# Designing a minibinder against spermidine acetyltransferase

A tyrosine, able both to bury its ring and to donate a hydrogen bond, sits on a helix in this site on a spermidine acetyltransferase from Bacilli. Around it lie other hydrophobic side chains and a scattering of charges. Our binder has 69 residues, forming an opening loop and three helices.

Target sequence: MPYNIEIKAVATDNFFECIKLEVAESQKSFVASNVFTIAQSYVDKSLIPYAICDENTVVGLAALEYNSVDKHWITRFMIGEKFQGKGYGRQAMQKLIELQAKHDDCERIRLSVVPENNGAITFYEKTGFAMTDEVIDGELVMELLLDKKIFA

Starting binder: RRRVVPLADLDPEIRAAFLDALRELADEFRRGEFRGTPADRDFFRRFLEYVEERFGGDFEALLAELDRQ

Folding the sequences together gives this model.
């Protein structure tokens, strides 16, 4: 692992960096801005944003969601444009999966992706997510099944 | 629970930057320039309608109220 990735709550010492971080212009129609995601978290208490940090540098943002029916979701995931293509995404996703796997009731992790975002679909497949037959609000649902013995 | 930091705990200049960014995002939406998924766009439309109806479009008032909850 070439980076020291830490998943931190969005807090005073990383907030400004979180709101400034952007994806490439071409990607903006596929993922909400960090400002939107953080604003949503103040309105929707089931959605919790996290700073993806390499030591003192914010390289991305994620948001995790829990509901009593579908359980654990990665509802948002982005790596800032200047940090893409360097392996941050894969390491960050592995840390997020580890974080979710600590919950006793986490048998799977779900996310959704815009059908036209082939780059993200390929990325999620490489990290272990598989396409499901479900569609929610025009987005394709992918899931990662967990073997709790491996992560226990 | 690892929740987002309360707005009241942010430095005033960081909170102001966030609110300015949120206002700019709202302006982009009104101009038809909002970037995001269809679901995100629909959520943001409902969010803006709520802010207008309940707070006269004042994002600071909205977020301060939600922060108390």
């Amino acid at each position: 692992m070439p980076y020291n990735i830490e998943i931190k709550a969005v807090a005073t010492d990383n907030f400004f960096e979180c709101i400034k971080l952007e994806v490439a212009e071409s990607q903006k129609s596929f993922v909400a801005s960090n400002v939107f995601t953080i604003a949503q978290s103040y309105v929707d208490k089931s959605l919790i944003p996290y700073a993806i940090c390499d030591e003192n540098t914010v390289v991305g943002l994620a948001a995790l969601e829990y509901n009593s029916v579908d359980k654990h979701w990665i509802t948002r995931f982005m790596i800032g444009e200047k940090f893409q293509g360097k392996g941050y995404g894969r390491q960050a996703m592995q840390k997020l999966i580890e974080l979710q796997a600590k919950h006793d009731d986490c048998e799977r992790i779900r996310l959704s992706v815009v059908p036209e975002n082939n780059g993200a679909i390929t990325f999620y497949e490489k990290t272990g997510f598989a396409m499901t037959d479900e569609v929610i609000d025009g987005e394709l649902v992918m899931e990662l099944l967990l073997d709790k013995k491996i992560f226990a | 629970r690892r929740r987002v930091v309360p707005l009241a705990d942010l430095d005033p200049e960081i909170r102001a930057a966030f609110l300015d960014a949120l206002r700019e995002l709202a302006d982009e939406f009104r101009r038809g320039e909002f970037r995001g998924t269809p679901a995100d766009r629909d959520f943001f439309r409902r969010f803006l309608e709520y802010v207008e109806e309940r707070f006269g479009g004042d994002f600071e008032a909205l977020l301060a109220e939600l922060d108390r909850q």

All structures and effects here are computed, and none has been checked by experiment. Each design is compared with its parent, the best design so far. Substitutions always refer to the binder.

## L10W, L25M

Binder Leu10 rests against target Phe15, and Leu25 against target Phe36. What happens when they become tryptophan and methionine?

Result: The design is predicted to bind far worse, and the starting design remains the parent. No reliable binding arrangement emerges. Tryptophan may be too bulky here, but the two substitutions cannot be judged separately.

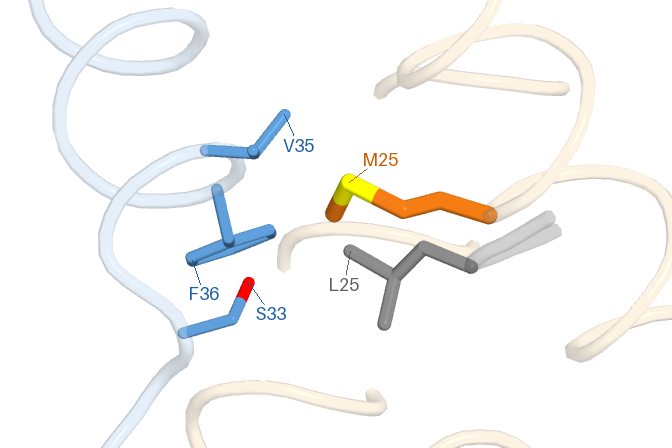
L25M near target Ser33, Val35 and Phe36, with the old side chain gray, the new one orange and target residues blue. Throughout, dashed lines are the polar contacts of just the one model drawn; some don't hold up in repeat predictions, and the text doesn't count them.

## P6N, A39R, D40L, F44I

Binder Pro6 grazes target Tyr42, and Ala39 meets target Asp137. Binder Asp40 and Phe44 both touch target Phe36, with Asp40 also forming a salt bridge to target Arg76. How do these four substitutions fare?

Result: The predicted effect is strongly negative, and the binder's placement becomes uncertain. Leucine cannot pair with Arg76, which is one plausible cause.

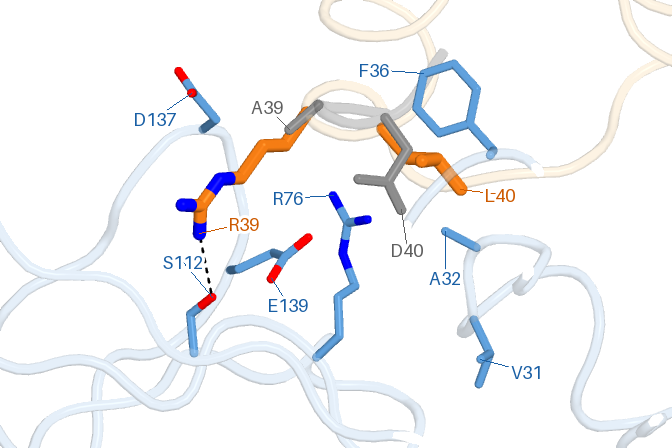
D40L and A39R near target Phe36, Arg76 and Asp137.

## P6A, L7A

Binder Leu7 lies against target Tyr42, which Pro6 only brushes. What if both become alanine?

Result: The calculation strongly disfavors the pair. Ala7 still reaches Tyr42 and binder Leu66 joins it, while binder Leu22 loses target Ala39. A methyl group probably covers the ring less well than leucine does.

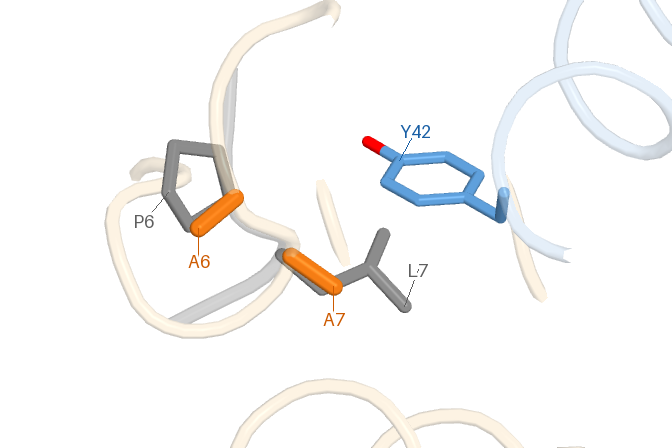
L7A and P6A beside target Tyr42.

## V5M, L22I

Binder Val5 touches target Val10, Ala11 and Phe15, and its backbone hydrogen-bonds to Val10 and Tyr42. Binder Leu22 meets target Val35 and Ala39. How do methionine and isoleucine serve instead?

Result: This is expected to be a much weaker binder, with no dependable modelled complex. Both replacements are hydrophobic, so shape may be the difficulty.

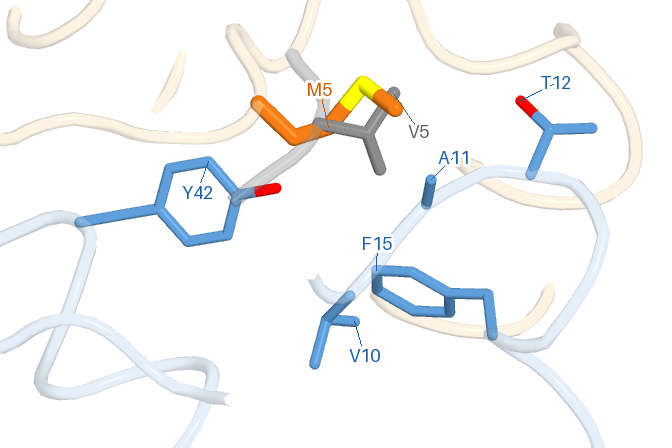
V5M near target Val10, Ala11, Phe15 and Tyr42.

## R35Q, D40E, F44W, L63I

Binder Arg35 touches target Lys28 and makes a salt bridge and backbone hydrogen bond with target Glu25. Binder Asp40 pairs with target Arg76, Phe44 meets target Phe36, and Leu63 meets target Tyr42. What do related side chains achieve?

Result: They are predicted to weaken binding greatly. Glu40, Trp44 and Ile63 keep those partners, but neutral Gln35 loses both links to Glu25. The backbone hydrogen bond from binder Gly36 to Lys28 also disappears, suggesting a loosened loop.

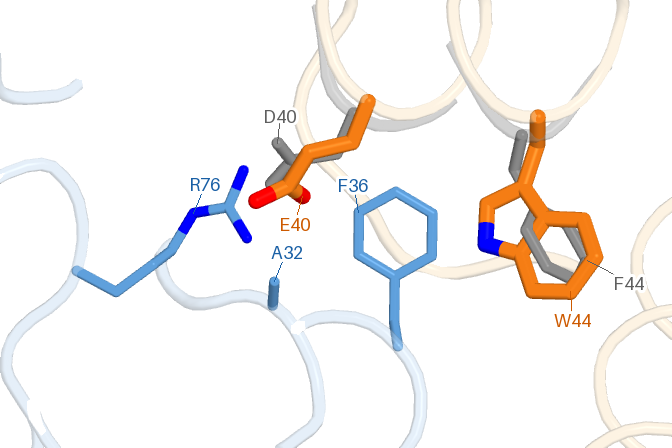
D40E and F44W near target Ala32, Phe36 and Arg76.

## V5L, F18A, L22M, L66E

Binder Phe18 nestles among target Phe15, Ile19, Val35, Ile38, Ala39 and Tyr42. Binder Val5 lies along target Val10 and Ala11, Leu22 meets target Val35 and Ala39, and Leu66 contacts target Val43 and Lys45. What follows from changing all four?

Result: Predicted binding is far worse, and no convincing arrangement is found. Alanine would leave Phe18's hydrophobic pocket largely empty, though the other substitutions may contribute.

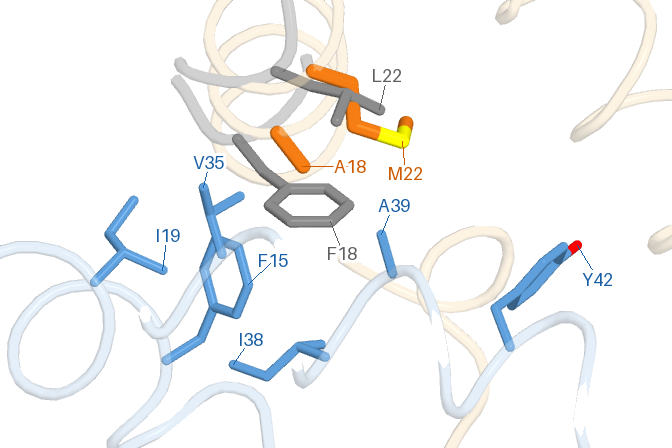
F18A and L22M near target Phe15, Ile19, Val35, Ile38, Ala39 and Tyr42.

## R1Y, A21F, L63V, L66V

Binder Arg1, Ala21, Leu63 and Leu66 touch target Ile48, Val35, Tyr42 and Val43, respectively. What comes of adding two rings and shortening two leucines?

Result: The combination is heavily disfavored by the calculation, leaving the interface unresolved. Phenylalanine might crowd Val35, and valines might fall short of their partners.

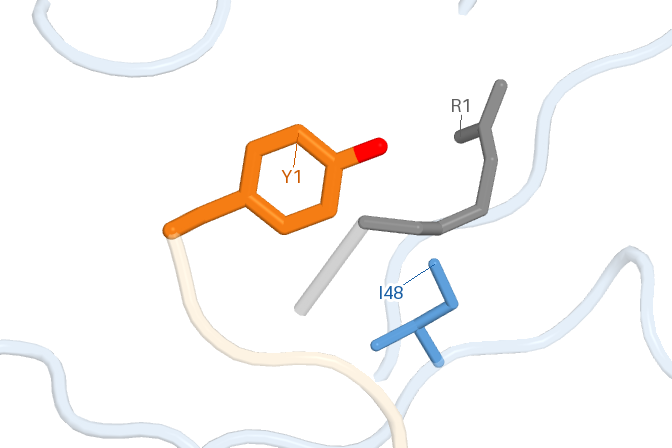
R1Y near target Ile48, with the variant overlaid on the parent's pose.

## V5P, P6A, L7I, L25E

Binder Val5 hydrogen-bonds to target Val10 and Tyr42, Pro6 and Leu7 flank Tyr42, and Leu25 meets target Phe36. What if the proline moves back one place, Leu7 becomes isoleucine and Leu25 becomes glutamate?

Result: The design is predicted to bind better and becomes the parent, carrying all four substitutions forward. Pro5 gives up the Val10 hydrogen bond but keeps the other contacts and, like binder Leu10, gains target Thr12. Ile7 stays on Tyr42, while Ala6 makes no lasting contact. Binder Glu25 trades Phe36 for a hydrogen bond to target Ser33.

A well-seated loop and the new polar contact could both help. Since P6A appears here too, L7A looks the likelier liability in the earlier alanine pair.

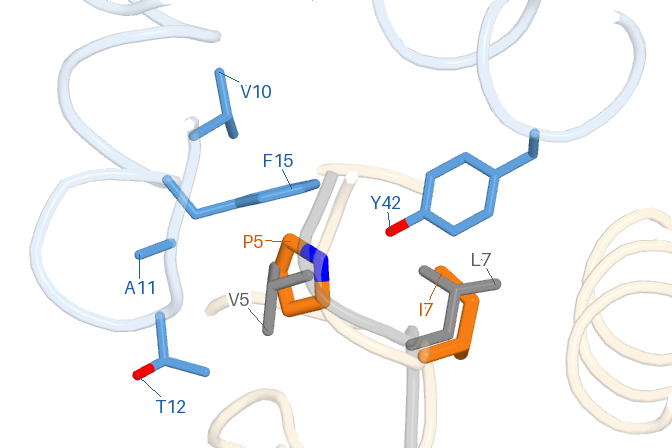
V5P and L7I near target Val10, Ala11, Thr12, Phe15 and Tyr42.

## V4A, I14F

Binder Val4 touches target Tyr42 and Pro49, while Ile14 touches target Phe15 and Phe16. How does shrinking one and enlarging the other turn out?

Result: A much weaker binder is expected, and its position cannot be established. Lost packing at position 4 or crowding at position 14 could be responsible.

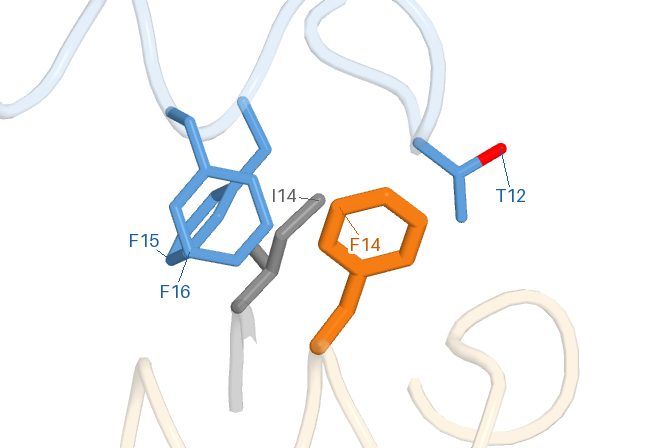
I14F near target Thr12, Phe15 and Phe16.

## R3L, L10S

Binder Arg3 touches target Ile48 and the like-charged Lys45. Binder Leu10 covers target Thr12 and Phe15. What do leucine and serine do in their places?

Result: The predicted effect is sharply negative, with no trustworthy complex. Any relief of charge repulsion may be outweighed by serine's poor coverage of Phe15.

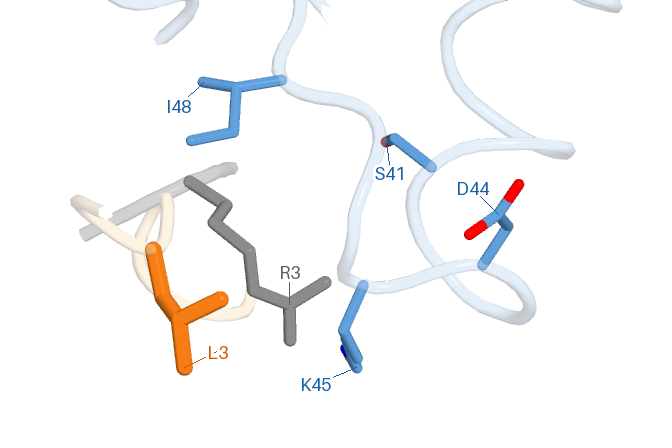
R3L near target Asp44, Lys45 and Ile48.

## V4Y, D40F

Binder Val4 sits by target Tyr42 and Pro49, and Asp40 by target Phe36 and Arg76. Can rings serve beside these aromatic neighbors?

Result: The pair is predicted to weaken binding severely, and the binder finds no settled position. Phenylalanine forfeits the salt bridge, and either ring may lack room.

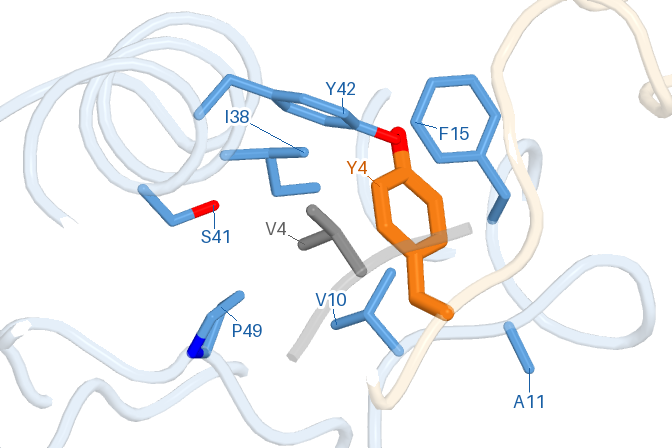
V4Y near target Val10, Tyr42 and Pro49.

## F18V, D40V

Binder Phe18 occupies the pocket around target Ile19 and Ile38, while Asp40 pairs with target Arg76. What does valine offer at each?

Result: The calculation strongly disfavors it and yields no reliable interface. Valine has neither the ring's reach nor the carboxylate's charge, so both losses may matter.

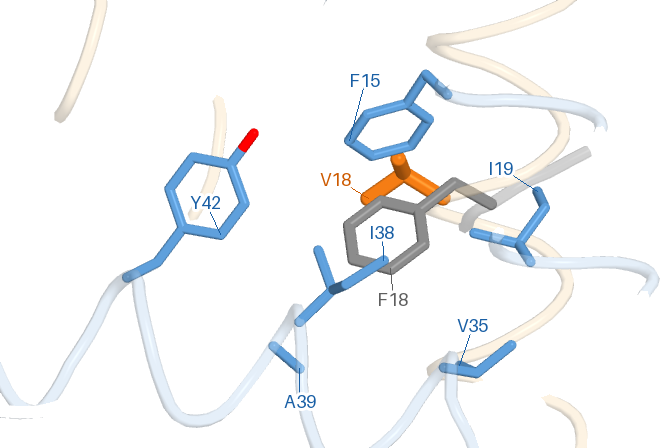
F18V near target Phe15, Ile19, Val35 and Ile38, overlaid on the parent's pose.

## I14M, F18V

Binder Ile14 and Phe18 share target Phe15, with Ile14 also meeting target Phe16. What if one lengthens as the other shortens?

Result: This design is predicted to bind far worse, without a credible placement. Asp40 is intact this time, which adds to the suspicion that valine underfills the pocket, although I14M also comes along.

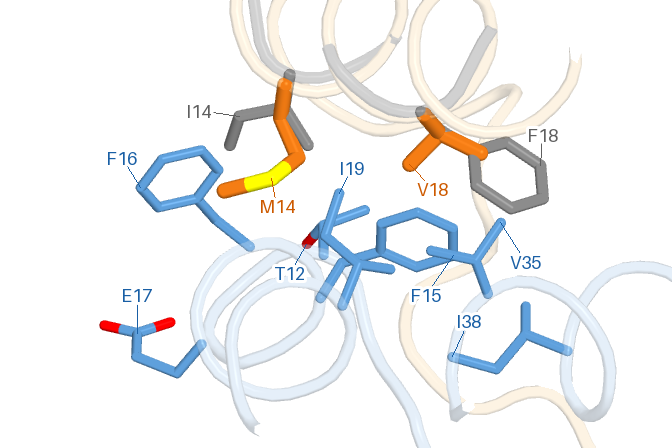
F18V and I14M near target Phe15, Phe16 and Ile19, overlaid on the parent's pose.

## R1I, L10H, L22F, F43Y

In the parent, Arg1 has no persistent partner. Binder Leu10 touches target Thr12 and Phe15, Leu22 touches target Val35 and Ala39, and Phe43 touches target Phe36, Gln40 and Val43. How does the interface respond to these substitutions?

Result: Expected binding is much weaker, and the binder shifts. Ile1 reaches target Lys45, but His10 disengages, Phe22 loses Val35 and Tyr43 loses Val43. Binder Val4 and Pro5 also lose target Pro49 and Val10, respectively, suggesting that the opening loop has been unseated.

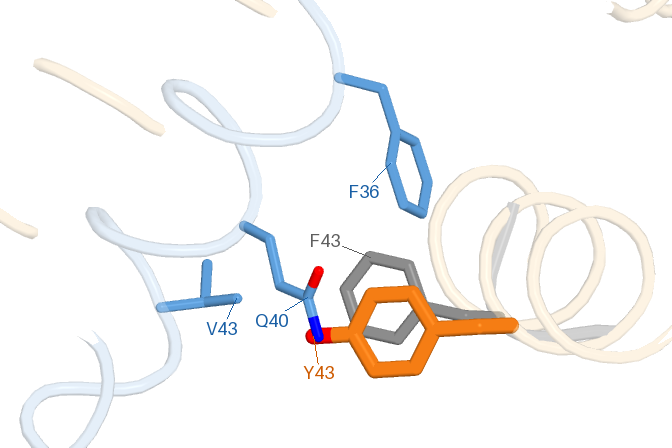
F43Y near target Phe36, Gln40 and Val43.

## L22M, D40W

Binder Leu22 rests on target Val35 and Ala39, and Asp40 lies against target Phe36 while pairing with Arg76. What do methionine and tryptophan bring?

Result: The predicted effect is large and negative, and the bound arrangement is unclear. Tryptophan adds bulk and removes the acid, either of which could hurt.

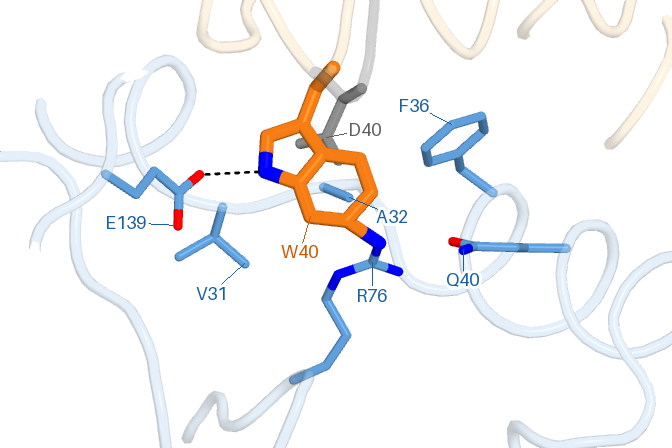
D40W near target Phe36, Gln40 and Arg76.

## R3D, F18R, F29L, F44L

Binder Arg3 lies near target Lys45, Phe18 fills the hydrophobic pocket, Phe29 has no regular target contact, and Phe44 meets target Phe36. What happens with a charge reversal and three rings replaced?

Result: These substitutions are predicted to weaken binding greatly, with no well-defined complex. Aspartate could complement Lys45, but burying arginine in the pocket would probably cost more.

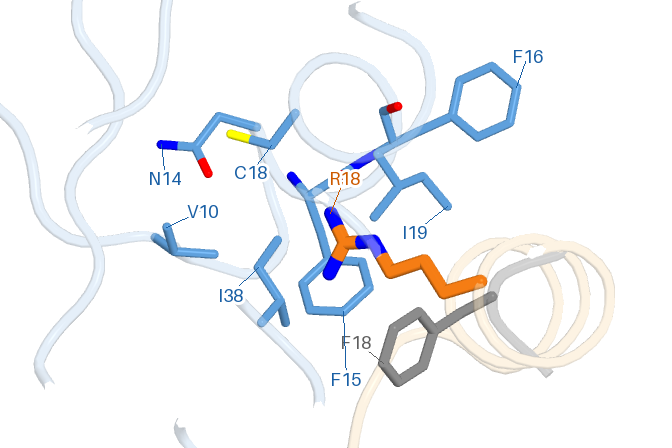
F18R near target Phe15, Ile19 and Ile38, overlaid on the parent's pose.

## G36R, F47W

Binder Gly36 skims target Lys28 and Ser29, and Phe47 touches target Val43. What does a larger residue do at each?

Result: The design is expected to be a weaker binder, so the parent stays. Arg36 hydrogen-bonds to Lys28's backbone and Trp47 adds target Ala39. However, binder Arg35 loses its contact with Lys28, and binder Arg2 approaches target Lys45. Charge repulsion or lost glycine flexibility may offset the gains.

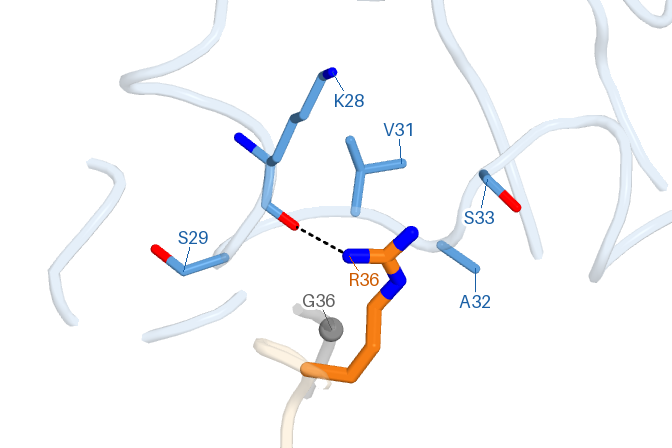
G36R near target Lys28, Ser29 and Ser33.

## I14V, L63F

Binder Ile14 contacts target Phe15 and Phe16, and Leu63 contacts target Tyr42. How do a smaller branch and a new ring fare?

Result: The pair is predicted to strengthen binding, and both substitutions are kept. Val14 retains its partners, while Phe63 spans target Tyr42 and Ala39. Binder Phe18 loses Tyr42, and Arg3 no longer rests on target Lys45. The ring's broader coverage may explain the gain, though neither substitution is tested alone.

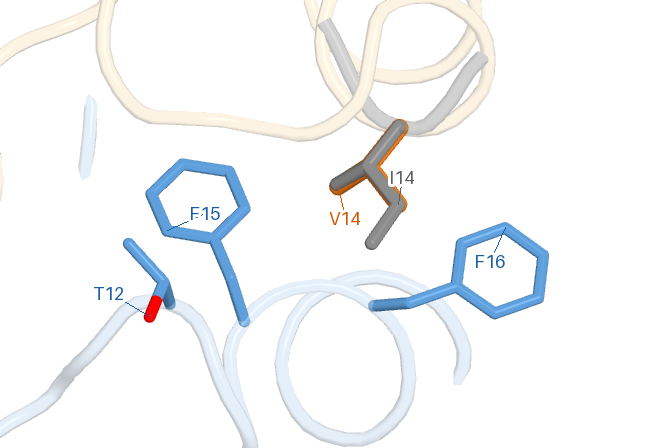
I14V near target Thr12, Phe15 and Phe16.

## The resulting binder

That design is the overall best. It carries V5P, P6A, L7I, I14V, L25E and L63F, has a confidently modelled interface, and is predicted to bind far better than the start.

Final binder: RRRVPAIADLDPEVRAAFLDALREEADEFRRGEFRGTPADRDFFRRFLEYVEERFGGDFEALFAELDRQ

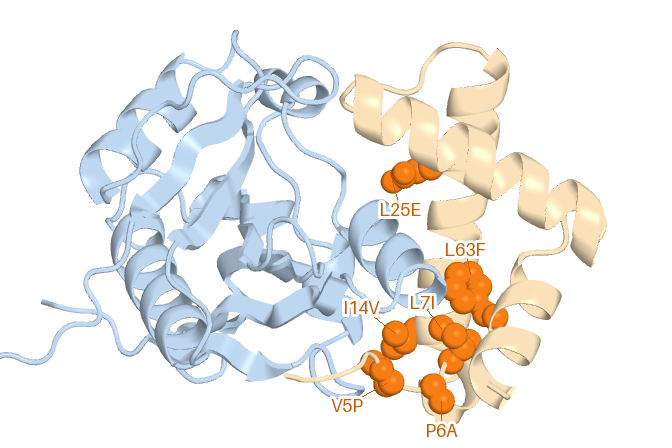
The whole complex, with the target pale blue, the binder pale orange and side chains that differ from the start as orange spheres.

## What this target wants

Because substitutions come in groups, preferences at single positions are inferences. The predictions favor a close-fitting hydrophobic core: binder Phe18 in the pocket lined by target Phe15, Ile19, Val35, Ile38 and Ala39, supported by binder Leu10, Leu22 and a compact, branched residue at 14. Binder Val4, Pro5, Ile7, Phe63 and Leu66 surround target Tyr42, while binder Phe34, Phe43 and Phe44 cover target Phe36.

Around this core, they favor matched polar partners: binder Asp40 with target Arg76, binder Arg35 with target Glu25, binder Glu25 with target Ser33, and binder Thr37 with target Glu139.

The calculations disfavor designs that shrink or charge position 18, put hydrophobic residues at 40, replace Leu10 or Leu22, or enlarge position 14. Added bulk is favored only in the design with Phe63, where the ring finds more hydrophobic surface to cover.